Interviewer: The target is a YlxR family protein from Bacteria candidate phyla: MPKHQPIRTCIATGVKKPKNELVRLVRLQDEKTGKELVKVDPKGKLRGRGASLDATLEAFDLALKKKAIERALKLERKLTPPETEQLRTDFQEVIDERNFRQGNKVVRFKISKEELDAKLENHQGS

The starting nanobody, numbered sequentially along its chain, is: QVQLVETGGGLVQPGGSLRLSCTASGFTVGDNPMTWYRQAPGKQRELVAVIWVVAGTTNYTDSVRGRFTISRDNTKNMVYLQMNSLKPEDTAVYYCNVLNSNSWGQGTQVTVSS

Folding the sequences together gives this model.
Amino acid sequence: MPKHQPIRTCIATGVKKPKNELVRLVRLQDEKTGKELVKVDPKGKLRGRGASLDATLEAFDLALKKKAIERALKLERKLTPPETEQLRTDFQEVIDERNFRQGNKVVRFKISKEELDAKLENHQGS
Amino acid sequence: QVQLVETGGGLVQPGGSLRLSCTASGFTVGDNPMTWYRQAPGKQRELVAVIWVVAGTTNYTDSVRGRFTISRDNTKNMVYLQMNSLKPEDTAVYYCNVLNSNSWGQGTQVTVSS
Repeated sequence: MPKHQPIRTCIATGVKKPKNELVRLVRLQDEKTGKELVKVDPKGKLRGRGASLDATLEAFDLALKKKAIERALKLERKLTPPETEQLRTDFQEVIDERNFRQGNKVVRFKISKEELDAKLENHQGS
Repeated sequence: QVQLVETGGGLVQPGGSLRLSCTASGFTVGDNPMTWYRQAPGKQRELVAVIWVVAGTTNYTDSVRGRFTISRDNTKNMVYLQMNSLKPEDTAVYYCNVLNSNSWGQGTQVTVSS
């Protein structure tokens, strides 16, 4: 019997794929503050309400434009720009890790030192 | 600004071990995928290891898998490369970096020689 993966639907594009070909987002609650948190859950093991996205930045950006993340996770608030920027960065890392693991090398490093320094300073909360 | 300082290199016999350290300043190690690269004389710099943040996994080039271990200490803002079962082919200058950076420190020389 061949093993199968459950099929999930991308909340932005509607594409249907095996679960392991999508990236899961999950709604969590901070136990100390009670605040809703949204995290990228690449292993699919975090407990909470989840939503699936096709593993591309295009699908992620479309989900942001359509407010699909808030709707699919039934958030009680809107995500702020800093939160969506952090999610996008985390989502990009998952794409990169999967490409690396599958033998798809990052063919080119296209970021100059100046661009990277700016990106790192933005992530360091400058 | 962003600065990476590699230490811990040295001369070691085949089969020996070394632990490299990378001290980072100007950014947070725990928030960025970190890498080790190496460059032998006359060769292009090559990736050795990656430690990922969100996935929480590590990856290695085939020639070092099972012998080298990348790790980090977020409280000290440091990255490490434990190198076991060293071979002459591992002789190189070793560099740490943020993934996809083209800005390099001086590196640390590792020489494996009988």

Designer: All structures and binding effects here come from computation, not measurement.

Interviewer: Should W52F/A55T be avoided?

Designer: Yes, predicted binding drops. In the binder's CDR2, Trp52 lies against target Glu93, Asp96, Glu97 and Phe100, and the smaller phenylalanine no longer reaches Phe100. Thr55 keeps alanine's backbone hydrogen bond to target Glu93 and adds contact with Pro42. The lost aromatic contact may matter, but either mutation could be responsible.

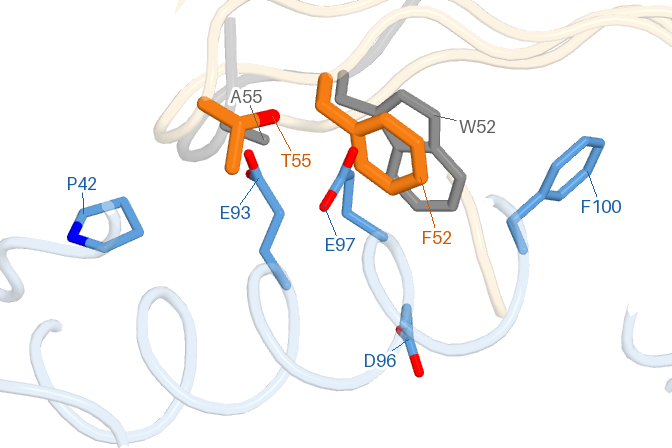
W52F/A55T near target Pro42, Glu93, Glu97 and Phe100, with old side chains gray, new ones orange and target residues blue. In every panel, a dashed line is a polar contact in that particular model; the description keeps to bonds found in a majority of the models.

Interviewer: Is it true that V54N/T57A would leave binding unaffected?

Designer: No, predicted binding falls sharply, and no reliable pose emerges. Binder Val54 nestles among target Val40, Pro42, Asp90, Glu93 and Val94, a partly greasy site that probably suits asparagine poorly. Alanine at 57 also removes the hydroxyl available for hydrogen bonding to target Glu97.

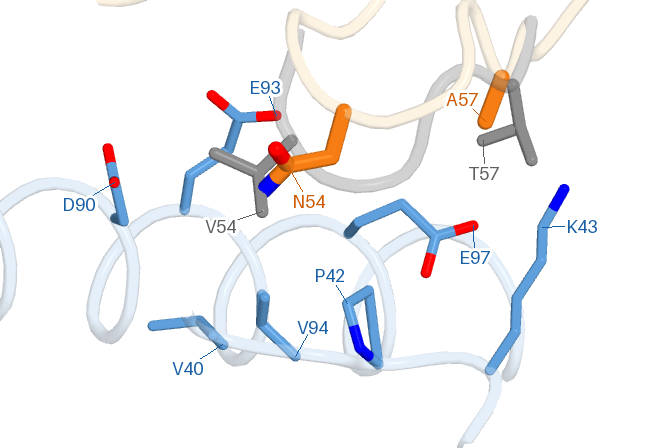
V54N/T57A laid onto the earlier pose, near target Val40, Pro42, Val94 and Glu97.

Interviewer: Describe how T28L/S101R binds compared with the running best.

Designer: It is predicted to bind more tightly and becomes the running best. In CDR3, Arg101 keeps serine's contact with target Leu116 and adds a salt bridge to Asp117. In CDR1, Leu28 grazes target Gln124, where threonine had no stable partner. The binder's first two residues also gain backbone hydrogen bonds to target Glu121. The salt bridge is a plausible contributor, though it isn't tested alone.

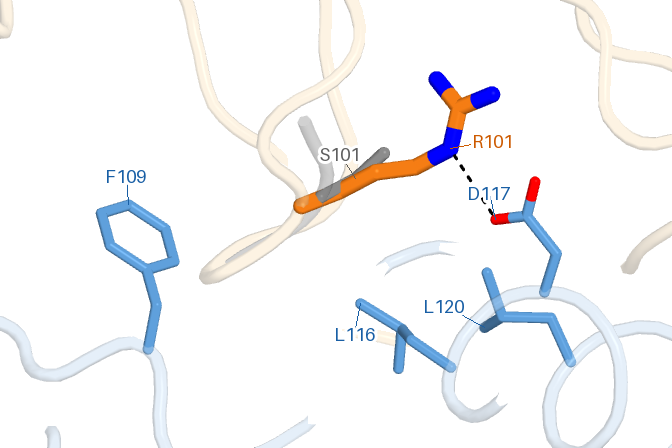
S101R with target Phe109, Leu116, Asp117 and Leu120.

Interviewer: Is P33K/V53Q something I'd regret ordering?

Designer: Probably; modelled binding gets worse. Binder Pro33 rests on target Glu93, whereas lysine only brushes Glu93 and Asp96 despite its complementary charge. Gln53 keeps valine's backbone hydrogen bond to Glu93. The binder shifts, loosening its N-terminal contacts with target Asp117, Leu120 and Glu121.

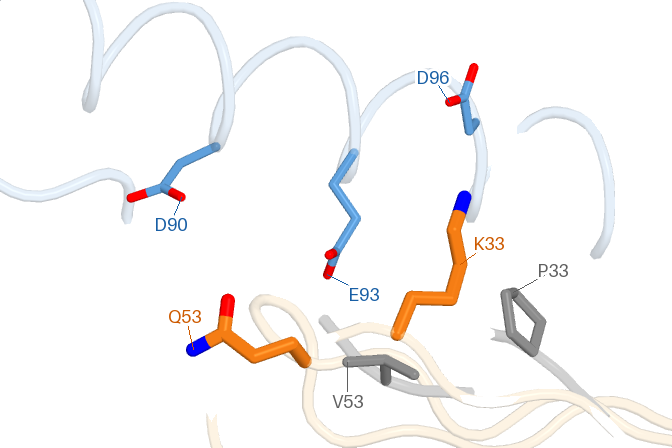
P33K/V53Q with target Asp90, Glu93 and Asp96.

Interviewer: We're deciding what to keep, so should V54E/L99I bind worse than the running best?

Designer: Yes, far worse by prediction, with no dependable pose. Glutamate at 54 would put a negative charge beside target Asp90 and Glu93, where valine fits snugly. In CDR3, Leu99 only skims target Asp96 and Leu116, so I suspect position 54 more.

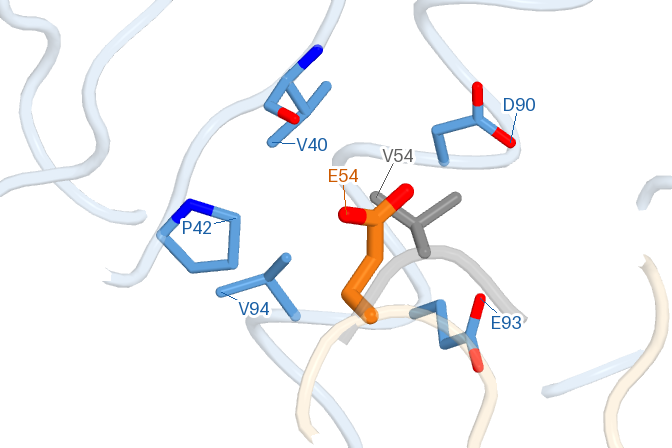
V54E with target Val40, Pro42, Asp90, Glu93 and Val94.

Interviewer: Should I prioritize V53A/A55D?

Designer: No, expected binding falls. Ala53 retains the backbone bond to target Glu93, but Asp55 loses its own and trades contact with Glu97 for Pro42 and Lys43. Binder Thr57 switches its hydrogen bond from target Glu97 to Lys43. The acidic helix may be repelling the aspartate.

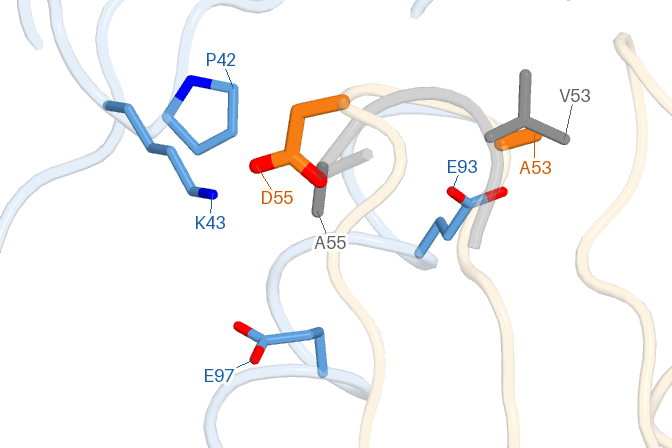
V53A/A55D with target Pro42, Lys43, Glu93 and Glu97.

Interviewer: Should G26L/A55L be avoided?

Designer: Yes, predicted binding drops steeply. CDR1's Gly26 lightly touches target Leu120 and Glu121, while leucine finds no steady partner. Leu55 keeps alanine's contacts and adds target Pro42, yet the pose moves and N-terminal contacts are lost. Either site may lack room for leucine.

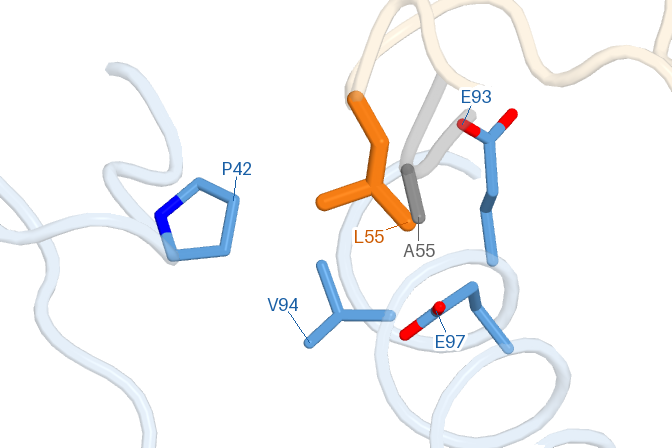
A55L with target Pro42, Glu93, Val94 and Glu97.

Interviewer: Would L28I/S103L leave binding unaffected?

Designer: No, computed binding declines. Ile28 loses leucine's faint contact with target Gln124, and Leu103 in CDR3 loses serine's contact with Lys113. The binder shifts, and its N-terminal hydrogen bonds to target Glu121 go. A small polar residue probably suits the lysine's surroundings better.

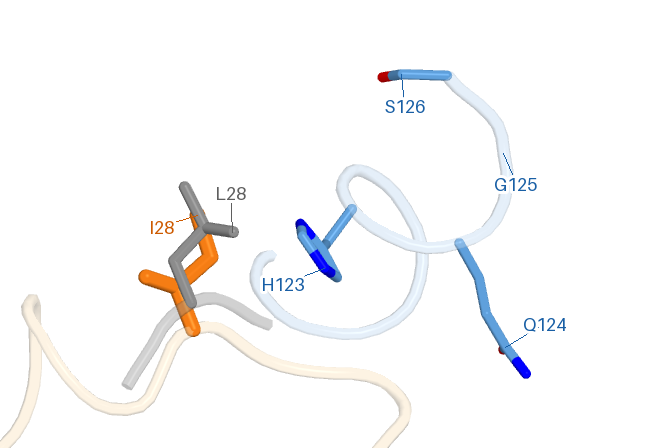
L28I with target His123, Gln124, Gly125 and Ser126.

Interviewer: How does V53N/N100T compare with the running best?

Designer: It is predicted to bind more weakly. Asn53 preserves the backbone bond to target Glu93. CDR3's Asn100 grazes target Asp96, Val107, Arg108, Phe109 and Leu116, while threonine grazes only Arg108 and Phe109. The pose moves and N-terminal contacts slip again, though these small local changes don't clearly explain why.

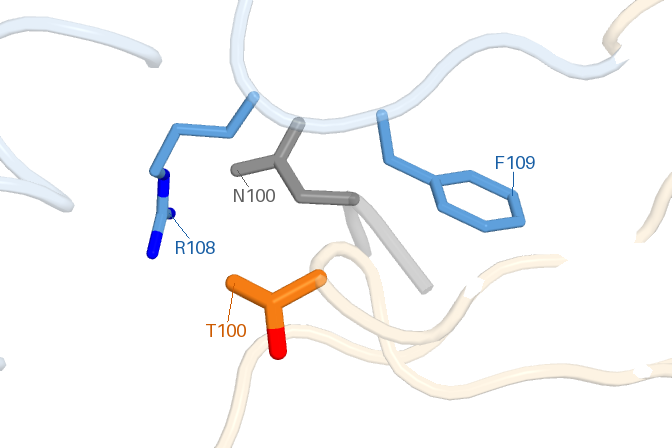
N100T near target Arg108 and Phe109, with the old binder laid onto the new pose.

Interviewer: Would I regret ordering A55G/V98T?

Designer: Very likely; modelled binding gets much worse. Gly55 gives up alanine's contacts with target Glu93 and Glu97, barely reaching Lys43. In CDR3, the more polar Thr98 loses valine's hydrophobic contact with target Leu120. The binder shifts, and new CDR2 contacts apparently don't offset these losses and those at its N-terminus.

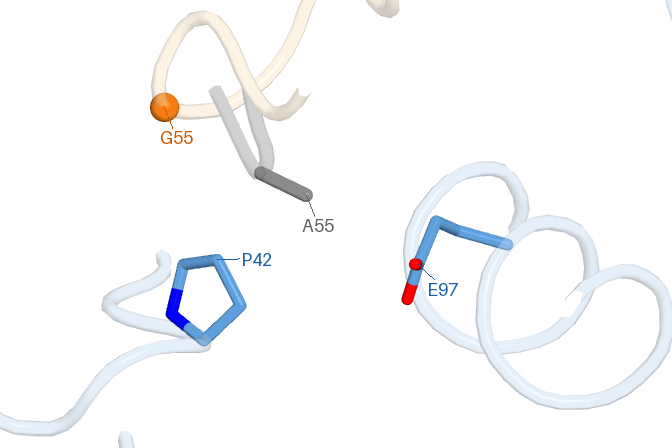
A55G with target Pro42 and Glu97.

Interviewer: Should F27N/V53T bind worse than the running best?

Designer: Yes, the prediction is worse. CDR1's Phe27 leans on target Leu120, and asparagine loses that hydrophobic contact. Binder Val2 also comes away from target Asp117 and Glu121. Thr53 keeps the backbone bond to target Glu93, so the missing ring is the likelier cause.

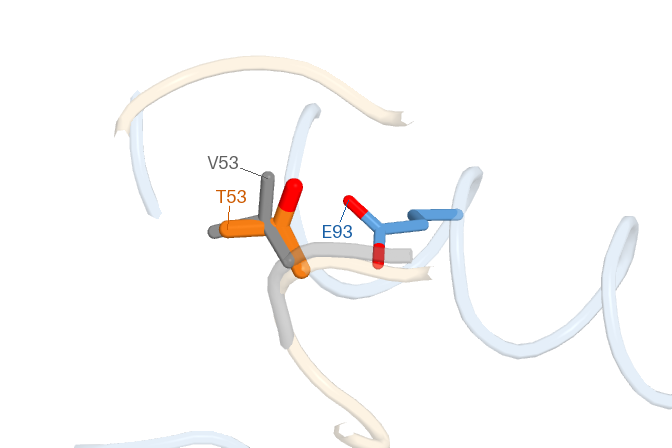
V53T with target Glu93.

Interviewer: Should I prioritize W52R/L99M?

Designer: No, predicted binding falls heavily, leaving no trustworthy pose. Arginine might seem suited to target Glu93, Asp96 and Glu97, but it lacks the broad ring system that spans them and Phe100. Met99 replaces a leucine with only marginal contacts, although its share of the loss is unknown.

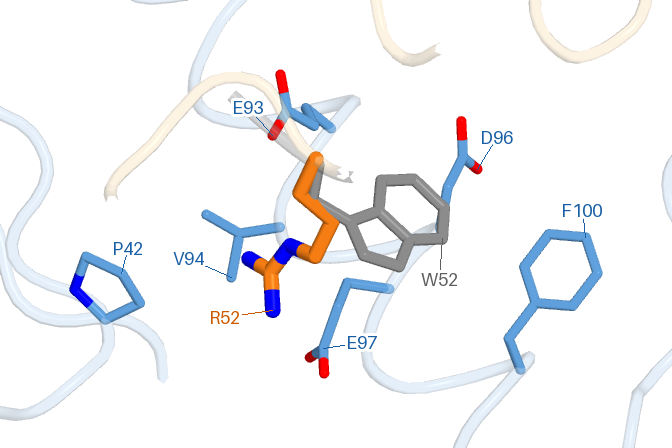
W52R laid onto the earlier pose, near target Glu93, Asp96, Glu97 and Phe100.

Interviewer: Should P33F/R101E be avoided?

Designer: Yes, expected binding drops sharply, and the complex can't be placed with confidence. Glu101 would face target Asp117 with a like charge in place of arginine's salt bridge. Phenylalanine may also be too bulky where the binder's compact Pro33 meets target Glu93.

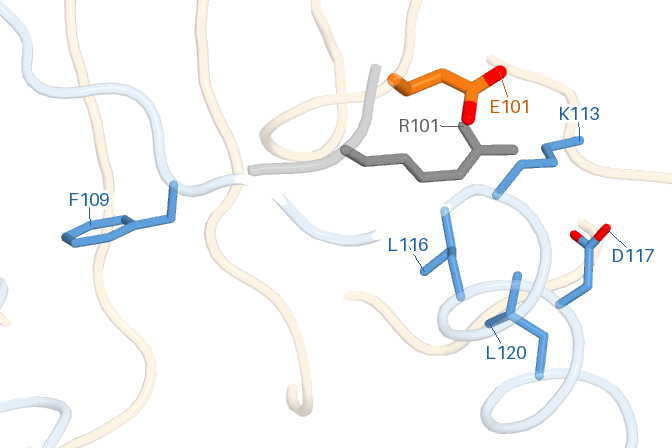
R101E with target Lys113, Leu116, Asp117 and Leu120.

Interviewer: Is it true that L99Y/N100G would leave binding unaffected?

Designer: No, predicted binding rises, and this becomes the running best, still carrying T28L/S101R. Where leucine barely reached the target, Tyr99 hydrogen bonds to Asp96 and packs against it, Phe100 and Phe109. Tyrosine's ring and hydroxyl suit this mix of aromatic and acidic neighbors. Gly100 only brushes target Phe109 and Leu116, but may give the loop room to adjust. The gain comes despite binder Ala55 losing its backbone bond to target Glu93.

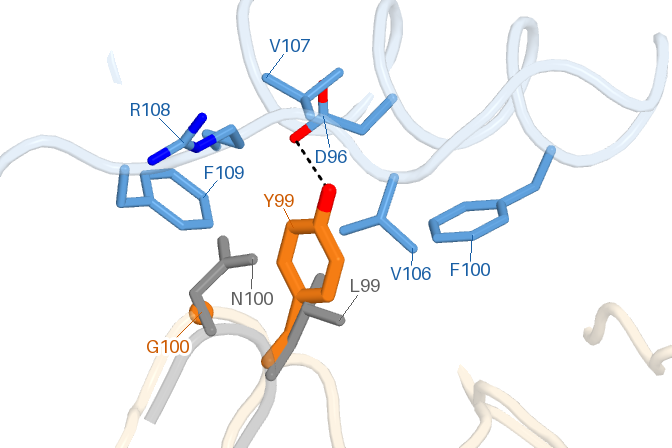
L99Y/N100G with target Asp96, Phe100, Arg108 and Phe109.

Interviewer: Describe how W52F/V53S compares with the running best.

Designer: It binds more weakly in the model. Phe52 reaches all four of tryptophan's target partners this time, and Ser53 adds a second hydrogen bond to target Glu93. Binder Val50 and Asn59 also gain contacts with target Phe100. However, binder Tyr99 loses its hydrogen bond to target Asp96, which may outweigh those additions.

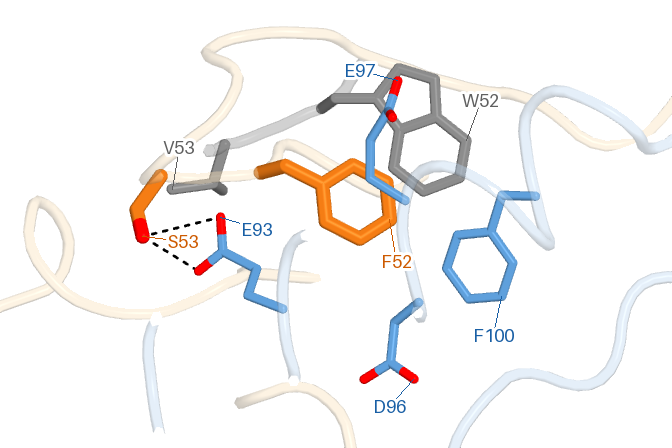
W52F/V53S with target Glu93, Asp96, Glu97 and Phe100.

Interviewer: Would I regret W52F/A55T on the present running best?

Designer: Very likely; predicted binding gets much worse. Phe52 keeps target Glu93 and Glu97 but loses both Asp96 and Phe100. Thr55 restores the backbone bond to Glu93 and touches Pro42, apparently without compensating. This pair fares poorly on both backgrounds.

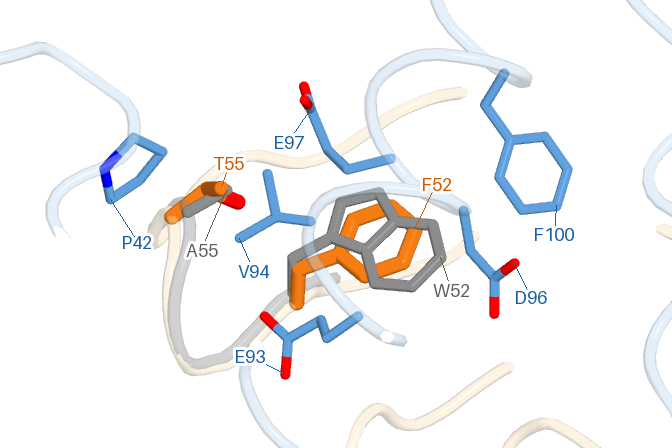
W52F/A55T with target Pro42, Glu93, Asp96, Glu97 and Phe100.

Interviewer: Should V98K/Y99F bind worse than the running best?

Designer: Yes, it is expected to bind worse. Lys98 loses valine's contact with target Leu120. Phe99 lacks the hydroxyl that bonds to target Asp96, and although it still touches that residue, it trades Phe100 and Phe109 for Val106. The pose shifts and N-terminal contacts are lost.

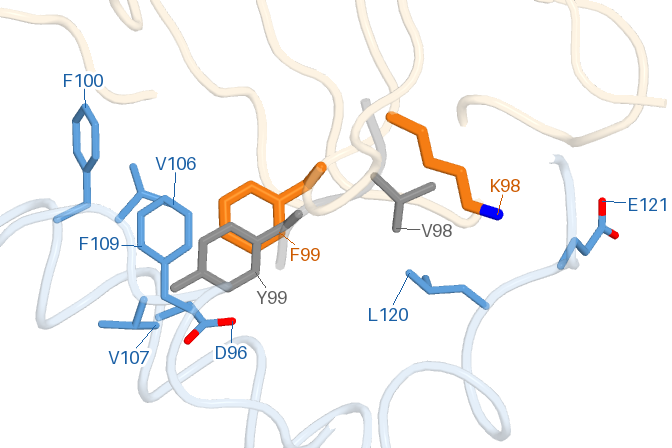
V98K/Y99F with target Asp96, Phe100, Val106, Phe109 and Leu120.

Interviewer: Which design comes out best overall?

Designer: The one carrying T28L/L99Y/N100G/S101R. It is predicted to bind better than the start, with moderate confidence in its interface.

Its sequence is: QVQLVETGGGLVQPGGSLRLSCTASGFLVGDNPMTWYRQAPGKQRELVAVIWVVAGTTNYTDSVRGRFTISRDNTKNMVYLQMNSLKPEDTAVYYCNVYGRNSWGQGTQVTVSS

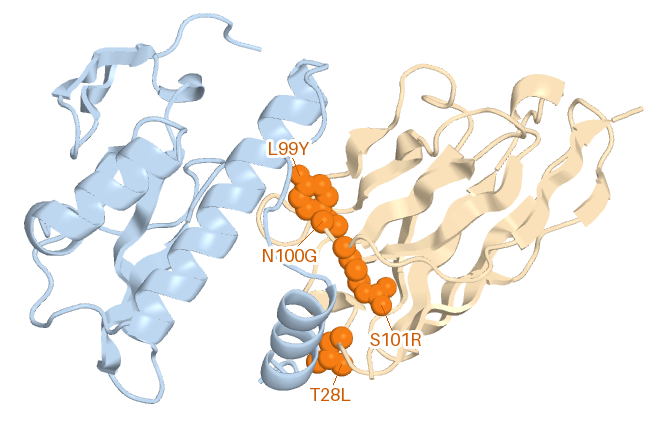
The final complex, with the target pale blue, the binder pale orange and side chains that differ from the start as orange spheres.

Interviewer: What does this target want from a binder?

Designer: The predictions favor covering two helical patches, though every step pairs mutations, so individual preferences are inferred. Around target Glu93 to Phe100, they favor the binder's broad Trp52, compact Pro33 and Ala55, hydrophobic Val54, and hydroxyl-bearing Thr57 and Tyr99, the latter alongside Gly100. Position 53 bonds through its backbone, yet no variant replacing its valine improves.

Around target Lys113 to Gln124, they favor positive Arg101 facing Asp117, hydrophobic Val2, Phe27 and Val98 against Leu120, Leu28 near Gln124, and small residues at binder positions 26 and 103. They disfavor acidic side chains facing the target's acids, polar replacements at hydrophobic contacts, a smaller ring at 52, and changes that pull the binder's N-terminus away from target Glu121.